Exploring a minibinder against a YfiR family protein

The target is a YfiR family protein from Halochromatium, and the sequence used here may be a single domain of it. The site of interest spans helices, strands and loops, and takes in the very beginning of the chain.

The target sequence is: MLGALEGLQQRQSADGQLLVVVAHQGSNDAVKQVVSTLEEINQVQGMPLDVKVLPLDDLQTYRGPALSGIFIASVEIEPESLRQLSVVHGVLVFSPFAGHVQAGAVAGIHVTDRILPAINLAQARRAGVRFKAFFLRVAHHAE

The starting binder, 63 residues long, is: MSRSAEEILKELMKEVSKEDDEKSAIAKMLIAGMSLELAHKSDEKEMKELLKKLQESIKEIMS

Structure prediction before any mutation:
């Protein structure tokens, strides 16, 4: 997903890393799997990936280094929180959970007879997130 | 999540990580999202169907 964004290099932190926050609101089991998977990715387009875990409450008051993206690791999140996170931070908010892209995440997964990336273009525009043209042609556009 | 599903996910991640292009980035995020989705499933049949769909989708993306 980060590699599908225009201007990704401008989202690096001051030390040249892409900071991705895994946001959770309760159980830790799913967070461990997400972190393990993200750490195996290691870098995007030659930019090192730094993964941190934050509770949603801490993310709402976040004042640290600039974020490159947010990965939602909790199925139980309020739609208003999903909508606000991407706009407040101006970043991609990705959730793999059914219904979250429709509720306000910027990107997610669409599952039919295939698994495709899904995007919420209205929310992407609100957050200032732009996707490359090839990705817009591949992705399922949710409302 | 079963041990074989976890092994398949790790193999998929290693295979897509051989490349560092836009298709690989999309594939990595799908694998990450599906590992989380699979962790929430308790129905083994549903897990196997999702995993098969994921493998097919990754092959199409990387081709």
């Amino acid at each position: 997903m980060l590699g599908a964004l225009e201007g990704l290099q401008q989202r690096q932190s001051a030390d040249g890393q892409l900071l991705v926050v895994v946001a959770h609101q309760g159980s830790n089991d799913a967070v461990k799997q997400v972190v393990s998977t993200l750490e195996e990715i290691n870098q995007v387009q030659g930019m090192p990936l730094d993964v941190k875990v934050l509770p949603l409450d801490d993310l709402q008051t976040y004042r640290g280094p600039a974020l490159s993206g947010i990965f939602i690791a909790s199925v139980e999140i309020e739609p208003e929180s999903l909508r606000q996170l991407s706009v407040v931070h101006g970043v991609l908010v990705f959730s793999p959970f059914a219904g979250h892209v429709q509720a306000g995440a910027v990107a997610g997964i669409h599952v039919t007879d295939r698994i495709l990336p899904a995007i919420n273009l209205a929310q992407a525009r609100r957050a200032g997130v732009r996707f490359k043209a090839f990705f817009l042609r591949v992705a399922h556009h949710a409302e | 999540m079963s041990r074989s599903a976890e092994e398949i996910l790790k193999e998929l991640m290693k295979e897509v990580s051989k490349e560092d292009d836009e298709k690989s980035a999309i594939a990595k995020m799908l694998i990450a999202g599906m590992s989380l989705e699979l962790a929430h499933k308790s129905d083994e049949k549903e897990m196997k169907e999702l995993l098969k769909k994921l493998q097919e989708s990754i092959k199409e993306i990387m081709s």

All structures and binding effects here are computed, not measured. Each step makes one substitution in the reference, meaning the best design so far, and only an improvement is carried forward. The starting binder has no reliably predicted position on the target.

What does L30I, in the binder's second helix, do? It is predicted to be tolerated, with no real change, so the reference keeps leucine. Neither version settles convincingly on the target, which leaves no contacts to compare.

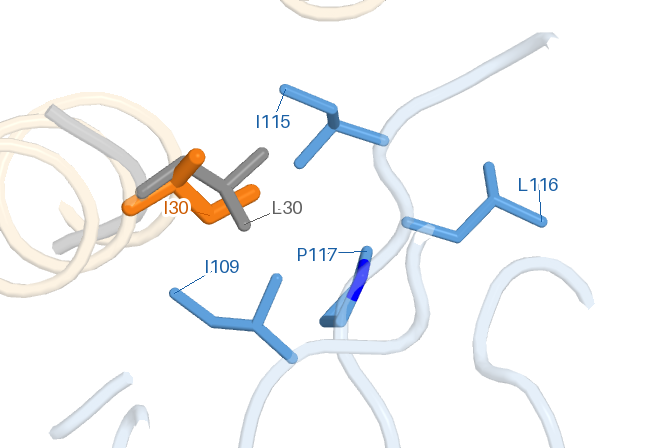
L30I, with the old side chain in gray, the new one in orange, and target I109, I115, L116 and P117 in blue. Dashes in these pictures mark polar contacts in a single prediction; some don't hold up in repeat predictions, and the text doesn't count them.

How does G33F, in the same helix, fare? The prediction is that it is damaging. A large ring replaces the smallest residue, but with the binder's placement still uncertain, the cause cannot be traced.

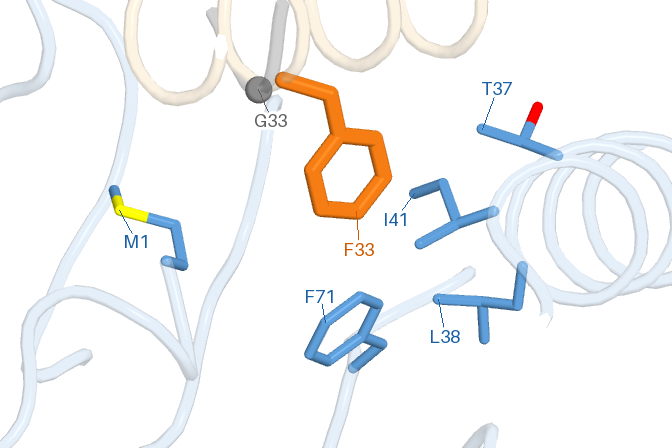
G33F, with the old binder laid onto the new pose, near target M1, T37, L38, I41 and F71.

What about E37R, a charge reversal one turn along? This substitution is predicted to be advantageous and gives a new reference. The binder now takes a definite position, with R37 hydrogen bonding to the backbone of target P96 and I109 and resting against F97 and A98. Arginine can donate hydrogen bonds to backbone carbonyls, as glutamate cannot, which may be what anchors the helix.

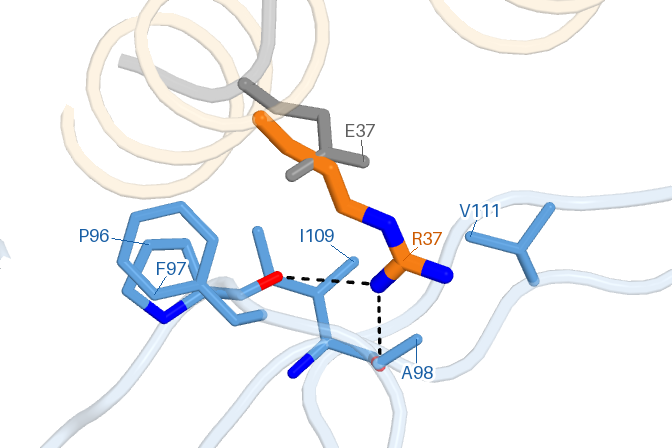
E37R beside target P96, F97, A98, I109 and V111.

Does S35L, also in the second helix, make a difference? Hardly: it is predicted to be tolerated, and serine stays. Serine only grazes target Q33, whereas leucine lies against it, and binder K28 and A32 pick up target I41 and F71, respectively. The extra contact brings no clear gain.

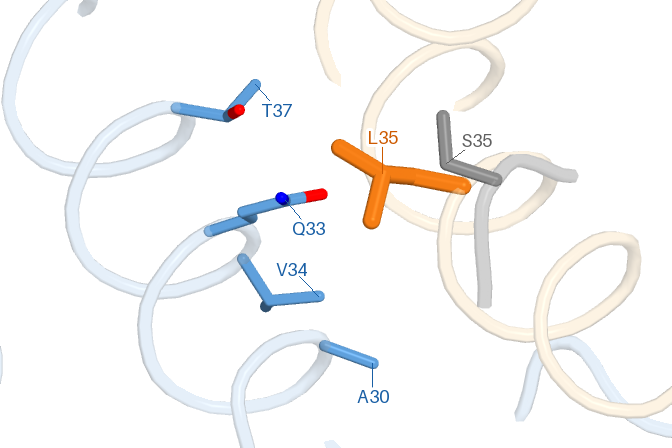
S35L with target A30, Q33, V34 and T37.

What happens with M29W, earlier in that helix? Tryptophan is predicted to be advantageous and joins the reference. The methionine touches only target M1, while the broad indole ring also reaches L2, V20, F71 and F94, plausibly burying more hydrophobic surface. Elsewhere, binder M13 gains target E40 and binder A32 gains target L38, though binder H40 leaves target V75.

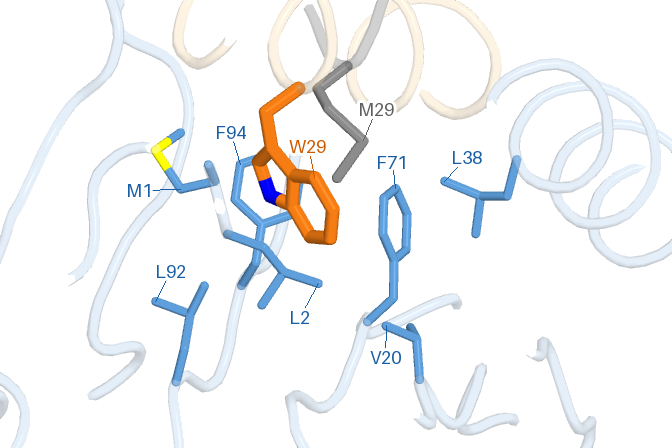
M29W among target M1, L2, V20, F71 and F94.

And L30K, next door? This step is predicted to be severely damaging. The leucine now sits against target I109 and P117, but with lysine the binder no longer has a dependable placement. The likely reason is the cost of burying a charge against a nonpolar patch.

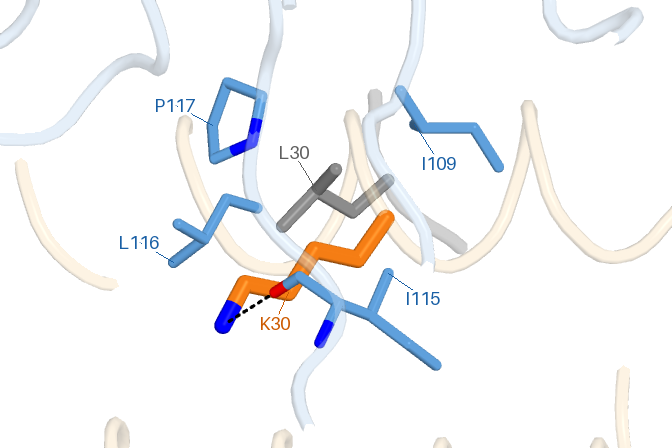
L30K facing target I109, I115, L116 and P117.

How does W29F, an exchange of one aromatic ring for another, turn out? It is predicted to be damaging. Phenylalanine keeps target M1 and finds L38, but gives up L2, V20, F71 and F94, and binder M13 and A32 lose their recent gains. The smaller ring may fit this space less well.

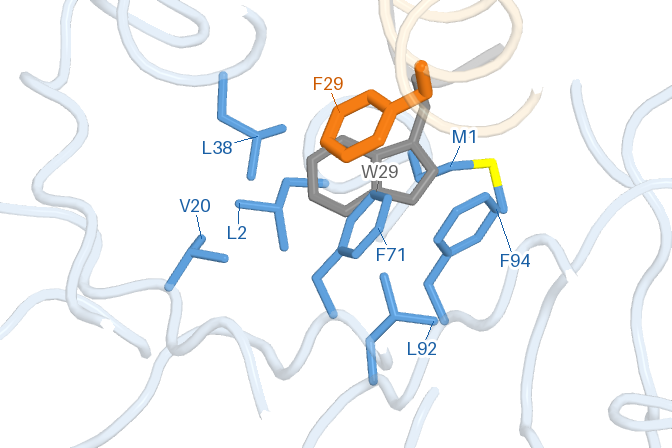
W29F with target M1, L2, V20, L38, F71 and F94.

What comes of L36Y, late in the second helix? The predicted effect is damaging. Tyrosine meets the same target residues as leucine, namely A30, V34, F71, A73, P96 and F97, and adds a hydrogen bond to the backbone of A73. Crowding in this enclosed spot may cost more than that bond returns.

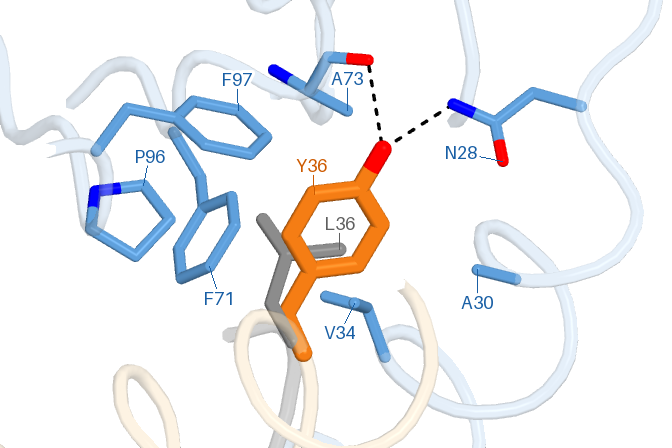
L36Y amid target A30, V34, F71, A73, P96 and F97.

Does L54I, in the third helix, matter? It does: isoleucine is predicted to be damaging. Both isomers touch target I115, so the contacts do not explain the result, although isoleucine is generally less comfortable in a helix.

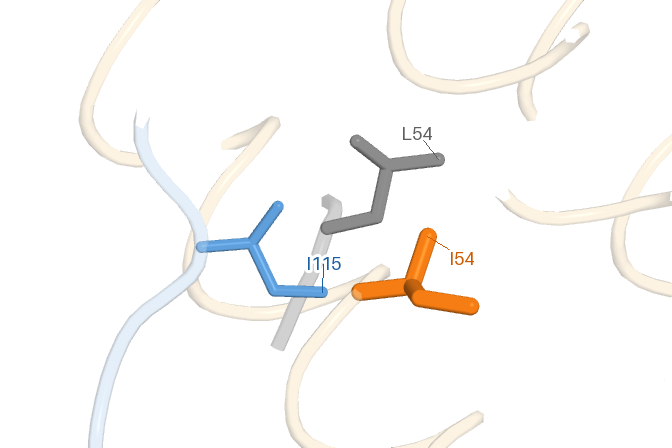
L54I next to target I115.

Back in the second helix, what does R37F do? It is predicted to be damaging, and arginine stays. In the current reference, R37 hydrogen bonds to the backbone of target P96 and leans on A98. Phenylalanine touches P96 but cannot make that bond, which probably contributes to the decline. Binder L30 also loses target I109, while binder H40 regains target V75.

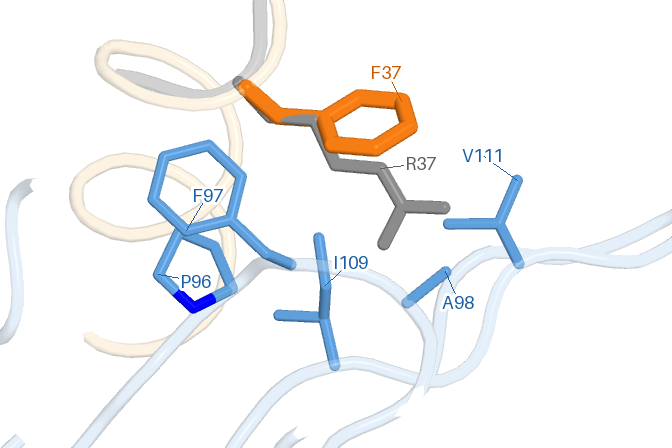
R37F near target P96, F97, A98 and I109.

What is the effect of L36A? Alanine is predicted to be advantageous and is carried forward. It retains only target P96 and F97 from leucine's partners, yet binder L30 now reaches target I115 and L116, and binder D20 meets target V44. Together with the tyrosine result, this suggests that less bulk at position 36 lets the rest of the binder seat itself better.

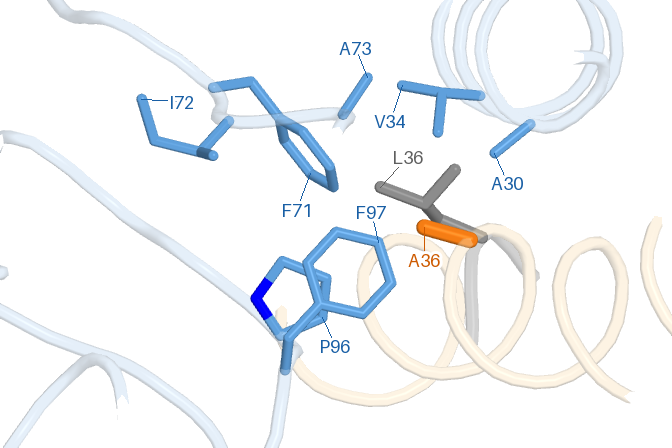
L36A with target A30, V34, F71, A73, P96 and F97.

How does G33F behave in this updated reference? Once again it is predicted to be damaging. Glycine only skims target F71, F94, P96 and I109, while phenylalanine presses against all of them, plus M1 and G108. Nearby binder residues gain contacts too, but binder M13 loses target T37 and E40, and binder D20 loses target V44. The ring may act as a wedge that shifts the first helix and its adjoining loop away.

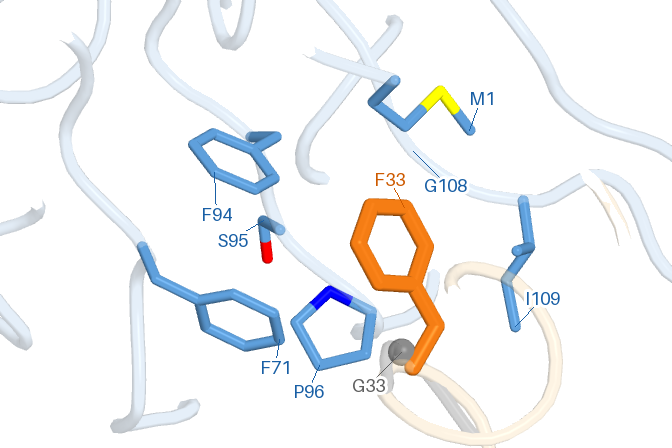
G33F among target M1, F71, F94, P96, G108 and I109.

What about W29M, which restores the starting residue? It is predicted to be tolerated, leaving the reference as it is. By now the tryptophan lies against target M1, L92, F94, A107, P117 and F135 and hydrogen bonds to the backbone of G108. Methionine keeps only M1, and binder M13 and D20 lose contacts as binder S35 gains target Q33. The contacts do not explain the even result, and tryptophan's earlier edge may depend on the surrounding sequence.

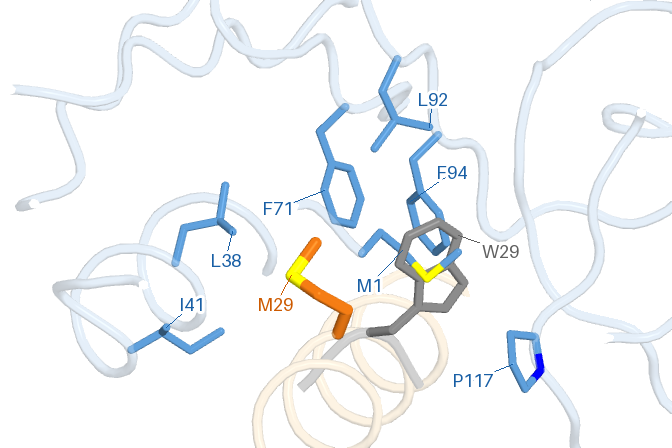
W29M with target M1, L92, F94 and P117.

What follows from A39P, at the end of the second helix? Proline is predicted to be damaging. Alanine rests on target A30 and Q33, whereas proline makes no lasting contact, and binder M1 also parts from target Q33. Lacking a backbone amide hydrogen, proline may distort this last turn.

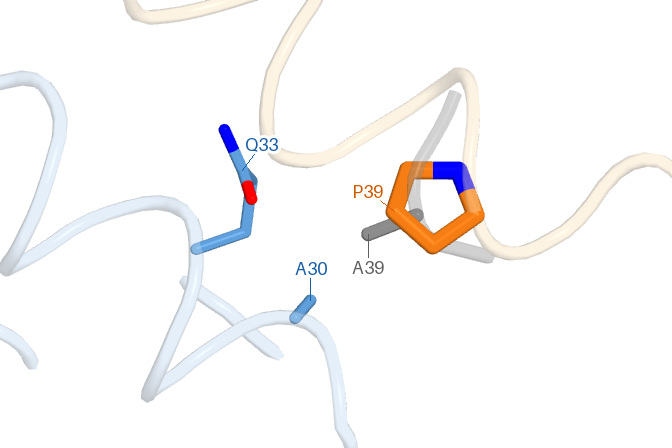
A39P beside target A30 and Q33.

How does the binder respond to W29E? Glutamate is predicted to be tolerated, with little change, so tryptophan remains. The ring's broad contacts and its bond to target G108 give way to contact with target M1 and hydrogen bonds to the backbone of M1 and L2. Binder A32 and S35 gain contacts while M13 and D20 lose some. Polar bonds at the start of the target chain may offset the lost hydrophobic contact.

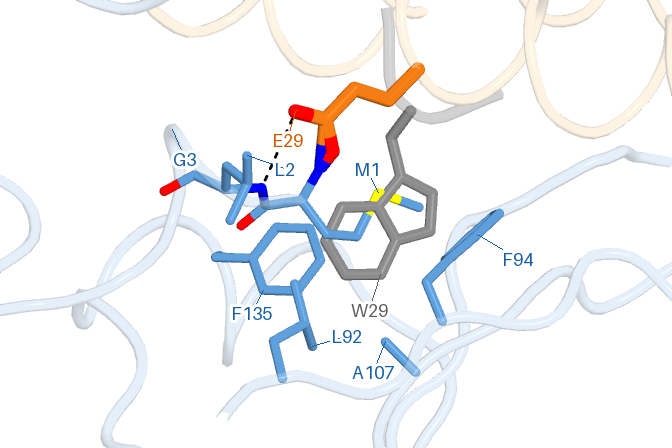
W29E near target M1, L2, G3, L92, F94 and F135.

And K28Q, one position earlier in the helix? This substitution is predicted to be advantageous and enters the reference. Both side chains lie against target I41, and an uncharged one may suit that nonpolar neighbor better. The contacts that change are elsewhere, so the cause is uncertain: binder K53 gains target T112 and R114, while binder S35 sits less snugly against target T37.

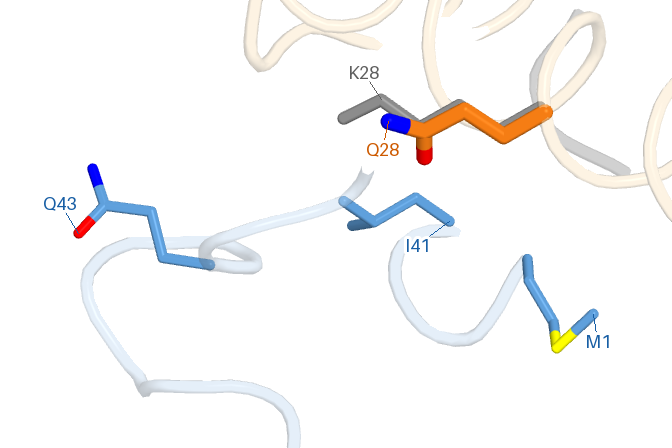
K28Q with target M1, I41 and Q43.

The best design overall combines K28Q, M29W, L36A and E37R. It is predicted to bind far better than the start, with a confidently modelled interface.

Its sequence is: MSRSAEEILKELMKEVSKEDDEKSAIAQWLIAGMSARLAHKSDEKEMKELLKKLQESIKEIMS

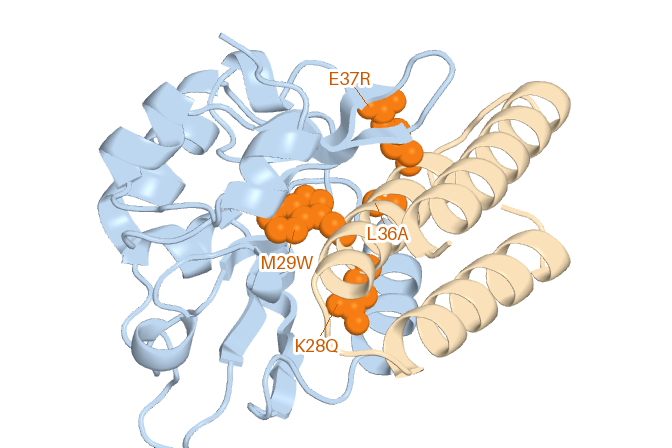
The final complex, with the target in pale blue, the binder in pale orange, and the side chains of K28Q, M29W, L36A and E37R as orange spheres.

For this target, the predictions favor an interface carried by the binder's second helix. Position 30 calls for a hydrophobic side chain such as leucine against target I109, I115, L116 and P117, flanked by binder I26 and M34. Position 37 does best with arginine, which hydrogen bonds to the backbone of target P96. Small residues suit positions 33 and 36, and glutamine is preferred to lysine at 28. Position 29 is more permissive: tryptophan outperforms phenylalanine, but methionine and glutamate roughly match it once alanine occupies 36.

The outer helices add modelled support, with binder M13 against target T37, E40 and I41, and binder L54 against target I115. Salt bridges join binder K10 to target E40 and binder E60 to target R114, though no step tests them. Above all, the predictions argue against lysine at 30. They also disfavor aromatic rings at 33, 36 and 37, proline at 39 and isoleucine at 54.